# Reshaping a minibinder for a Panacea domain protein

Target, a bacterial antitoxin SocA-like Panacea domain-containing protein: MKAMDVAARIINRCIDMNNPISNLKLQKILYFINMHYLVNRQKHLIDGELFEAWQYGPVIEEVYNKYAVFVANPIKVRDIRANIEHFPQDDANMLYNFIDKAANVPSWQLVEFSHARGGAWDRVYRDGVGAHEIIPNVFIEEEARSIRERQ

Starting minibinder: MSEGLDPEERRAFRRLVFRAMRKLARRFLRELRSGKEPPEELKERYLRAFVERYGPEYGEVVRFQLSEYIANPSLKIPTEEDFLRLVRGE

Modelled complex:
């Protein structure tokens, strides 16, 4: 799925659940929903767009720029893209369950988890040296494998 | 804080900051719930104190988080293990 389509599904779901989210939390849920799909399906949910290593964790710049107008405020405007592009039918319940639970995690906690030592973001950001650089998908895949194996 | 910190010192600083955010979150929610201060004044007071002690580097994350608690004071702070279970679909 395109990152904008996944973002639209996240935003609209959070509105429907009376828990609208900020742009910062949206970016963290984009990263971790893709990680969740990698762990459980061994493929990326977000296809063709790459995460960048920003100070407060992984970001997809196009999605960030679309919602920057809200600043720190919850996004309360529904996105009609969610009426066109849907989650894979066999995975929709799993993905919506993840959204509902992740939206209840405080944003700073999601930021901290995205900074995991030796994780994909940490390997690129390198304490600011790699700020705004692309996070290779292979690094995200390696982090997903590590999370799966720690059971 | 000196921007000349080596990589291990910067990692230790980040750990210190996130630990401080956990403590700050518990305090802020307690005071917010007491109703003794208007929420926006409480937020600016906490933000100012944080930035004064730890510098501006994570100040935006704190601002986002305090605004989020005002909007939804029932948010839960998971353990790292609780979060990893969530990512695994458990």
């Amino acid at each position: 799925m395109k990152a904008m389509d996944v973002a639209a599904r996240i935003i609209n779901r959070c509105i429907d659940m009376n828990n609208p989210i900020s742009n910062l939390k949206l970016q963290k849920i984009l990263y971790f929903i893709n990680m969740h799909y990698l762990v459980n399906r061994q493929k990326h949910l977000i296809d063709g767009e790459l995460f960048e290593a920003w100070q407060y964790g992984p970001v997809i710049e196009e999605v960030y720029n679309k919602y920057a107008v809200f600043v720190a405020n919850p996004i309360k405007v529904r996105d009609i893209r969610a009426n066109i592009e849907h989650f894979p039918q066999d995975d929709a319940n799993m993905l919506y369950n993840f959204i509902d639970k992740a939206a209840n995690v405080p944003s700073w906690q999601l930021v901290e988890f995205s900074h995991a030592r030796g994780g994909a973001w940490d390997r690129v950001y390198r304490d600011g040296v790699g700020a705004h650089e692309i996070i290779p998908n292979v690094f995200i895949e390696e982090e997903a494998r590590s999370i799966r194996e720690r059971q | 804080m000196s921007e000349g910190l080596d990589p291990e010192e910067r990692r230790a600083f980040r750990r210190l900051v996130f630990r401080a955010m956990r403590k700050l979150a518990r305090r802020f929610l307690r005071e917010l719930r007491s109703g003794k201060e208007p929420p926006e004044e409480l937020k600016e007071r906490y933000l100012r104190a944080f930035v004064e002690r730890y510098g501006p580097e994570y100040g935006e994350v704190v601002r986002f988080q305090l605004s989020e608690y005002i909007a939804n004071p029932s948010l839960k702070i998971p353990t790292e293990e609780d979060f990893l279970r969530l990512v695994r679909g458990e």

The site centres on the target helix bearing W108. Binder helices 1 and 3 meet at this tryptophan, with helix 1 extending to the target's charged R117, D122 and D127. A loop leads to helix 4, which covers a hydrophobic patch around target F32, F113 and I147. All structures and binding outcomes here are computed, not measured.

Substituted residues always belong to the binder, and the residues they touch to the target.

## Around the central target helix

Binder R22 rests on target W108 and forms a salt bridge with E112. Does R22→Y improve or worsen predicted binding?

Result: Neither; it looks neutral and is not kept. The tyrosine hydrogen-bonds to target Q109 instead, perhaps an even trade.

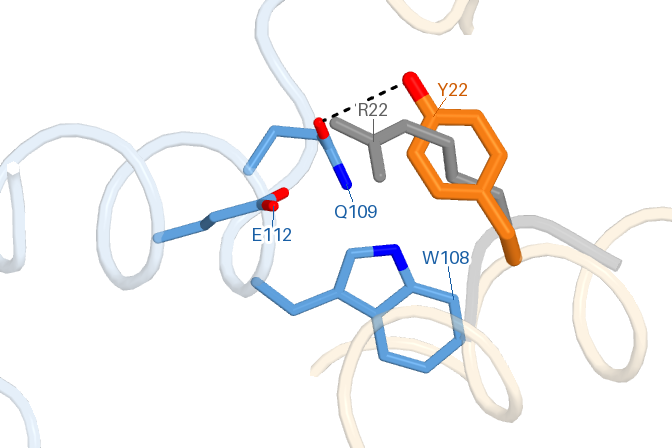
R22→Y with the old side chain gray, the new one orange, and target W108, Q109 and E112 blue. The close-ups each come from a single predicted structure, whose polar contacts are dashed; the description keeps to bonds found in a majority of the models.

Binder E80, in helix 4, lies against target F113. What is the verdict on E80→Y?

Result: Neutral; predicted binding is flat, so E80 stays. The ring touches F113 and A116, and binder E81 pairs with target R150, but binder R88 loses a backbone hydrogen bond, possibly offsetting these gains.

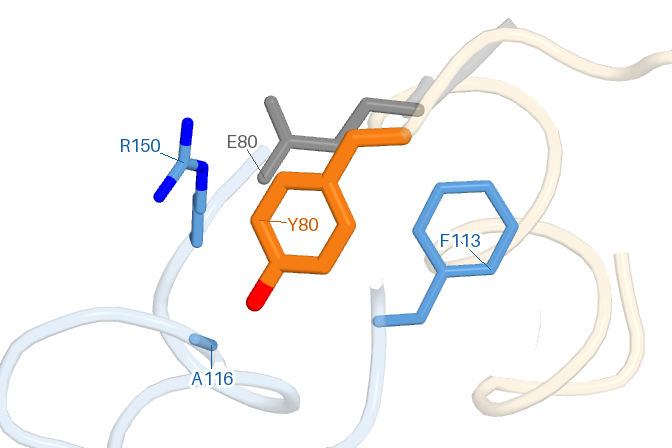
E80→Y beside target F113, A116 and R150.

In helix 3, V61 touches target Y56 and W108, while E68 pairs with K25 and hydrogen-bonds to S107. Loop residue P78 meets V105, Q109 and F113. Would V61→I + E68→L + P78→H hurt the binder's grip?

Result: Yes, modelled binding weakens, and the variant is dropped. I61 and H78 still reach the target, but L68 has no stable partner. Losing the glutamate's polar bonds is a plausible cause, though it is not isolated.

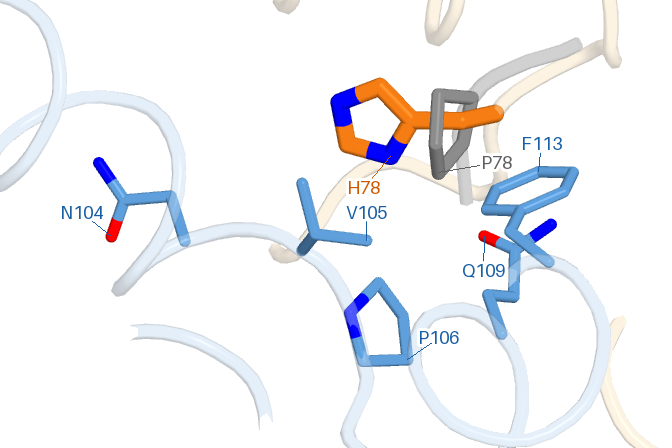
P78→H among target V105, P106, Q109 and F113.

In the binder's loops, Y58 grazes target H115 and L75 touches N104; E68 holds K25 and S107. How does Y58→W + E68→L + L75→R change binding?

Result: It erodes predicted binding and is discarded. W58 nestles against Y56, W108 and V111, and R75 hydrogen-bonds to N104, yet L68 again sits idle. Suspicion grows that leucine cannot replace an acid facing a lysine.

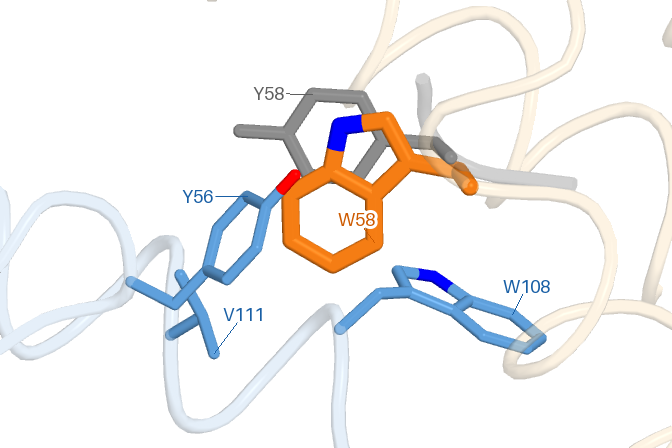
Y58→W near target Y56, W108 and V111, with the old binder overlaid on the new pose.

## The hydrophobic patch and the charged edge

Binder F83, in helix 4, sits against target F32, L110 and F113. Does F83→M outperform the best design so far?

Result: No, they are predicted to perform alike, and F83 stays. Methionine keeps F113 and trades the others for V105, suggesting that a flexible hydrophobic chain can substitute for the ring.

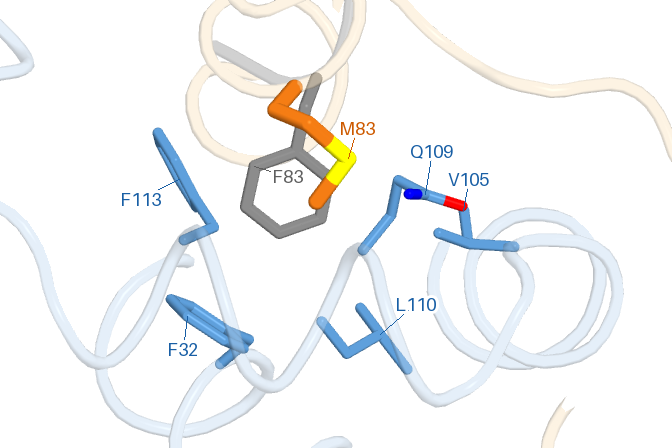
F83→M among target F32, V105, L110 and F113.

Binder R15, in helix 1, has no lasting contact with the target. Does R15→E improve or worsen binding?

Result: It improves predicted binding and is carried forward. E15 forms a salt bridge with target R117. Reversing the charge probably helps because R117 faces an arginine-rich helix, with binder R11 close by.

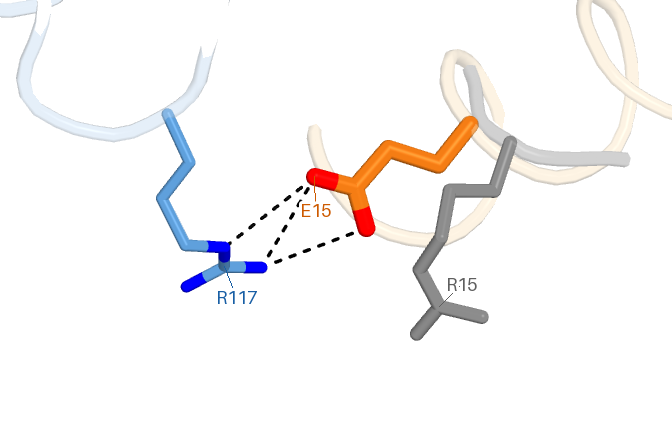
R15→E beside target R117.

Binder L86, in helix 4, touches target F98, K101 and A102. What verdict does L86→I earn?

Result: Neutral; computed binding is level, and leucine remains. Isoleucine gives up A102 but keeps F98 and K101, apparently enough nonpolar contact.

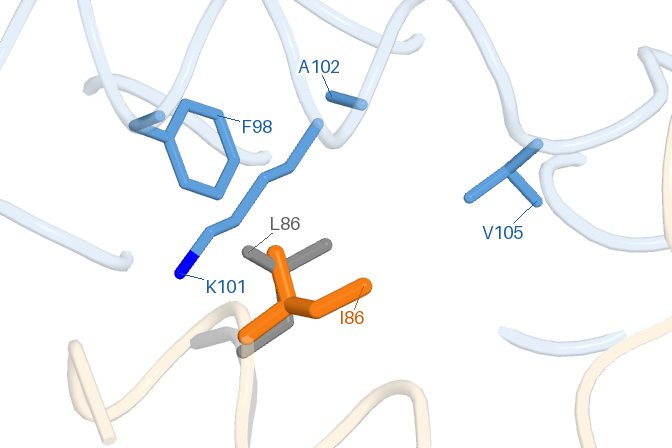
L86→I near target F98, K101, A102 and V105.

In helix 1, R11 lies against the like-charged target R117 and pairs with D122, while F18 covers W108, V111, E112 and H115. Loop residue T79 skims F113. Would R11→Y + F18→W + T79→L hurt the grip?

Result: Yes, it is expected to weaken binding and is set aside. Y11 hydrogen-bonds to D122, W18 loses H115, and L79 stays peripheral. Salt bridges vanish at binder positions 11 and 15 and between binder R14 and target D127, which may explain the decline without singling out a substitution.

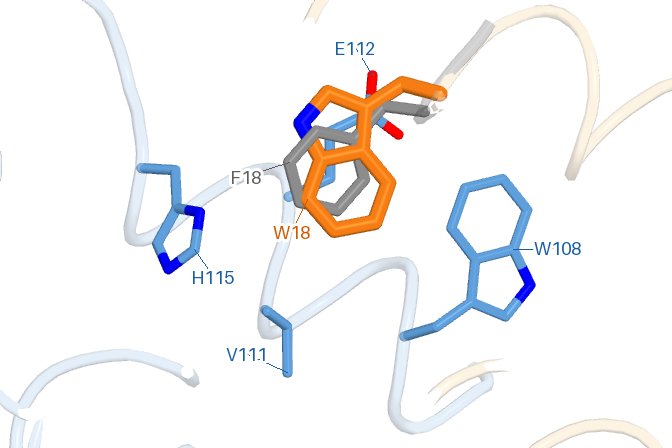
F18→W against target W108, V111, E112 and H115.

Binder Q65, in helix 3, touches target P106 and W108 and hydrogen-bonds to the backbone of S107 and W108. How does Q65→A change binding?

Result: It leaves predicted binding as is, so this variant is not adopted. Alanine retains only the W108 contact, but binder Y69 gains a hydrogen bond to that tryptophan, perhaps compensating.

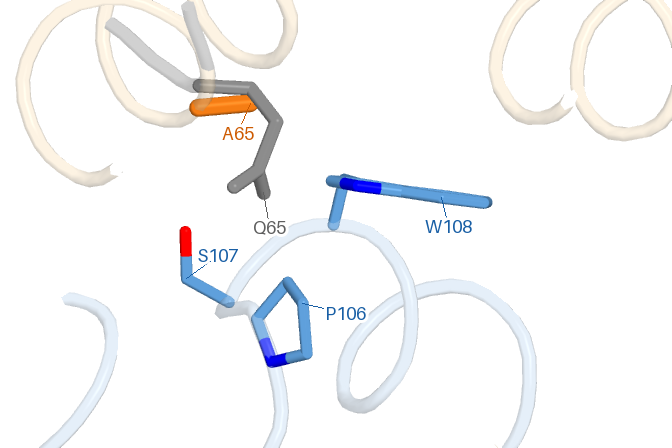
Q65→A beside target P106, S107 and W108.

In helix 1, R10 touches target D127. In helix 4, L86 meets F98, K101 and A102, while R88 lies along V39, I147 and Q151, its backbone bonded to N40. Does R10→Y + L86→M + R88→Y outperform the best design so far?

Result: No, it underperforms in the prediction and is dropped. Y10 keeps D127, M86 trades F98 for V105, and Y88 gains M35 but loses N40 and Q151. Binder V87 also leaves target I147, so helix 4 may be seated less well.

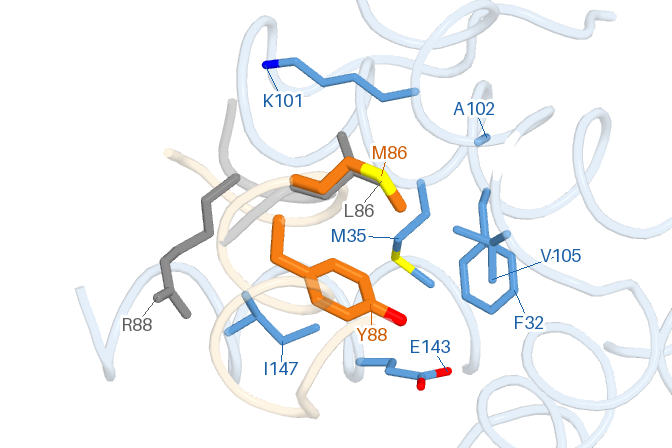
R88→Y and L86→M near target M35, K101, A102, V105 and I147.

Binder R14, in helix 1, leans on target W121 and bridges to D122 and D127. Does R14→K improve or worsen binding?

Result: Neither; the prediction is neutral, and R14 stays. Lysine loses the salt bridges and only brushes H115 and W121. The contacts do not explain why this costs so little.

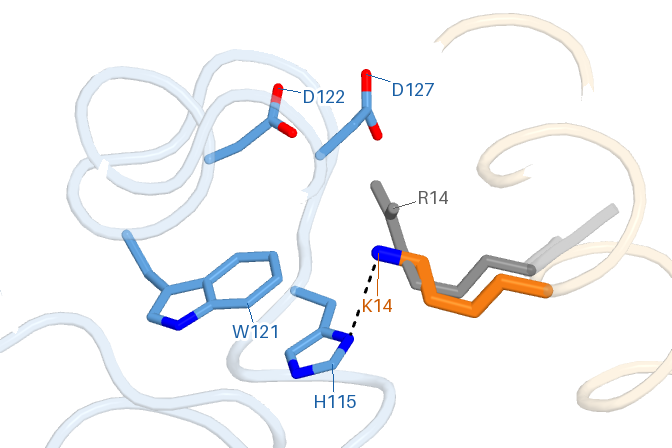
R14→K near target H115, W121, D122 and D127.

## The connecting loop and the binder helices

Binder P78, in the loop before helix 4, now touches target V105 and F113. What is the verdict on P78→L?

Result: Favourable; predicted binding goes up, and L78 joins E15. Leucine contacts V105, and its backbone hydrogen-bonds to Q109. Binder S74 and K76 gain backbone bonds to target N104. Removing proline's ring frees an amide and may let the loop settle closer, although H78 makes a backbone bond to Q109 in a variant that fares worse.

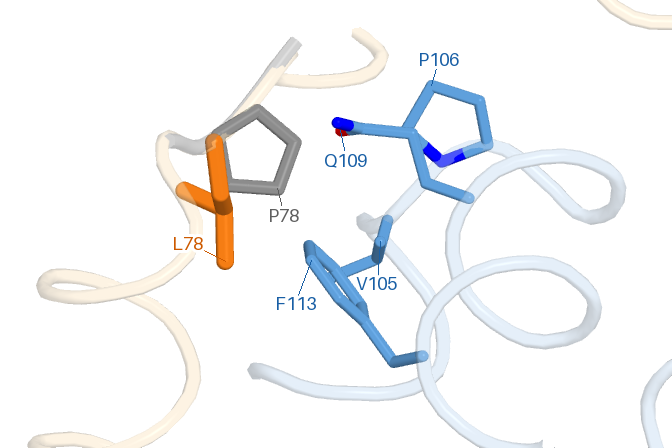
P78→L among target V105, P106, Q109 and F113.

Binder Q65 bonds to the backbone of target S107 and W108, K76 shares a backbone hydrogen bond with N104, and L84 in helix 4 touches I147. Would Q65→A + K76→P + L84→R hurt the grip?

Result: No, it improves modelled binding, and all three are kept. A65 rests on W108, P76 loses the N104 bond, and R84 keeps I147 while bonding to the backbone of S146. Since Q65→A alone is neutral in an earlier design, the gain may come from arginine's reach, proline stiffening the loop, or the combination.

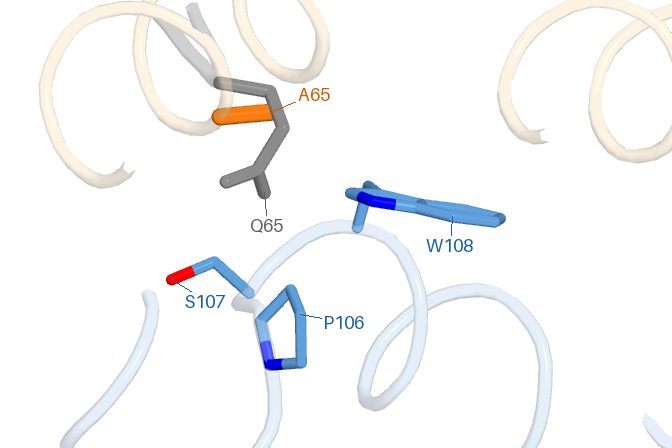
Q65→A with target P106, S107 and W108.

Binder F18 now covers target V111, E112 and H115. Y58 touches Y56 and hydrogen-bonds to H115, while Y69 in helix 3 touches P106 and hydrogen-bonds to W108. How does F18→R + Y58→N + Y69→F change binding?

Result: It erodes computed binding and is rejected. R18 pairs with E112 but leaves V111 and H115, N58 disengages, and F69 keeps its packing without the hydrogen bond. Binder E8, R14 and E15 also lose salt bridges. Reduced aromatic cover and disturbed charge pairing could both contribute.

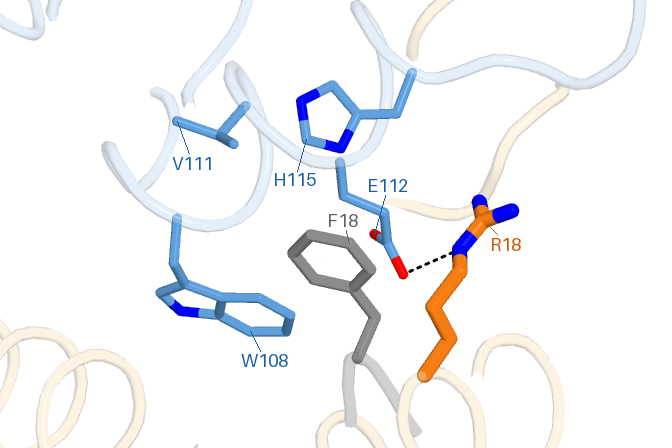
F18→R near target W108, V111, E112 and H115.

Binder L86 now touches target F98 and K101. Does L86→I outperform the best design so far in this setting?

Result: No, their predicted binding is alike, and L86 stays. Isoleucine keeps only F98, again suggesting some tolerance of shape here.

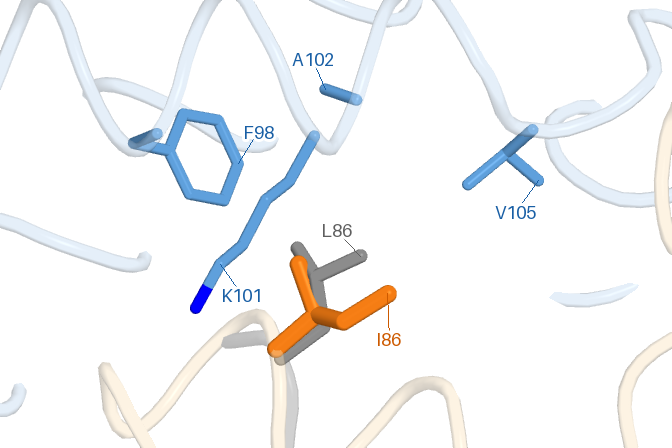
L86→I beside target F98, K101, A102 and V105.

Binder F18 meets target V111, E112 and H115, and F83 meets F32, L110 and F113. R88 lies along V39, I147 and R148, with hydrogen bonds to N40 and I147. Does F18→T + F83→V + R88→Q improve or worsen binding?

Result: It worsens predicted binding and is not kept. T18 touches only E112, V83 loses F32 and L110, and Q88 shifts toward F113 and Q151. The smaller side chains probably cover the surface less well, though their effects cannot be separated.

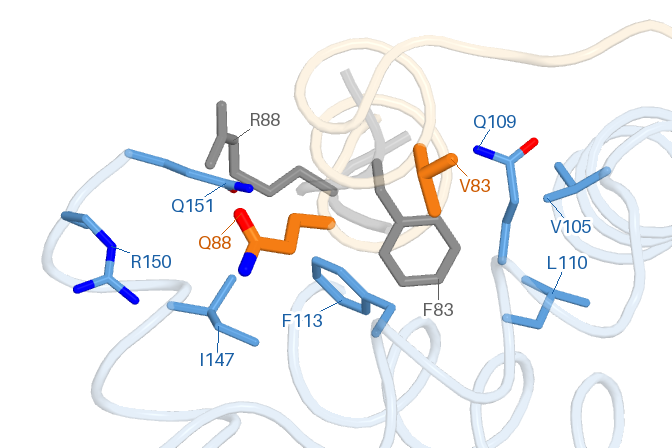
R88→Q and F83→V near target V105, L110, F113, I147 and Q151.

## The whole interface

The best design overall carries R15→E + Q65→A + K76→P + P78→L + L84→R. It is predicted to bind far better than the start, with a confidently modelled interface.

Final sequence: MSEGLDPEERRAFRELVFRAMRKLARRFLRELRSGKEPPEELKERYLRAFVERYGPEYGEVVRFALSEYIANPSLPILTEEDFRRLVRGE

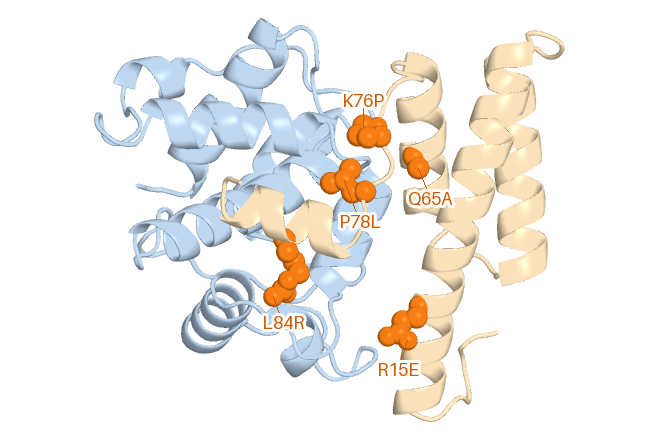
The final complex, with the target pale blue, the binder pale orange and the changed side chains as orange spheres.

The predictions favor an acid at binder position 15, facing target R117, and leucine at 78, beside target V105; each helps as a single substitution. Alanine at 65, proline at 76 and arginine at 84 are favored as a set.

Less directly, they favor keeping binder E68 against target K25 and S107, F18 on the central helix, tyrosines at 58 and 69, and R88 by target I147. The hydrophobic patch accepts phenylalanine or methionine at binder position 83 and leucine or isoleucine at 86. They argue against leucine at 68 and against replacing F18 or R88, though these warnings all rest on combined substitutions.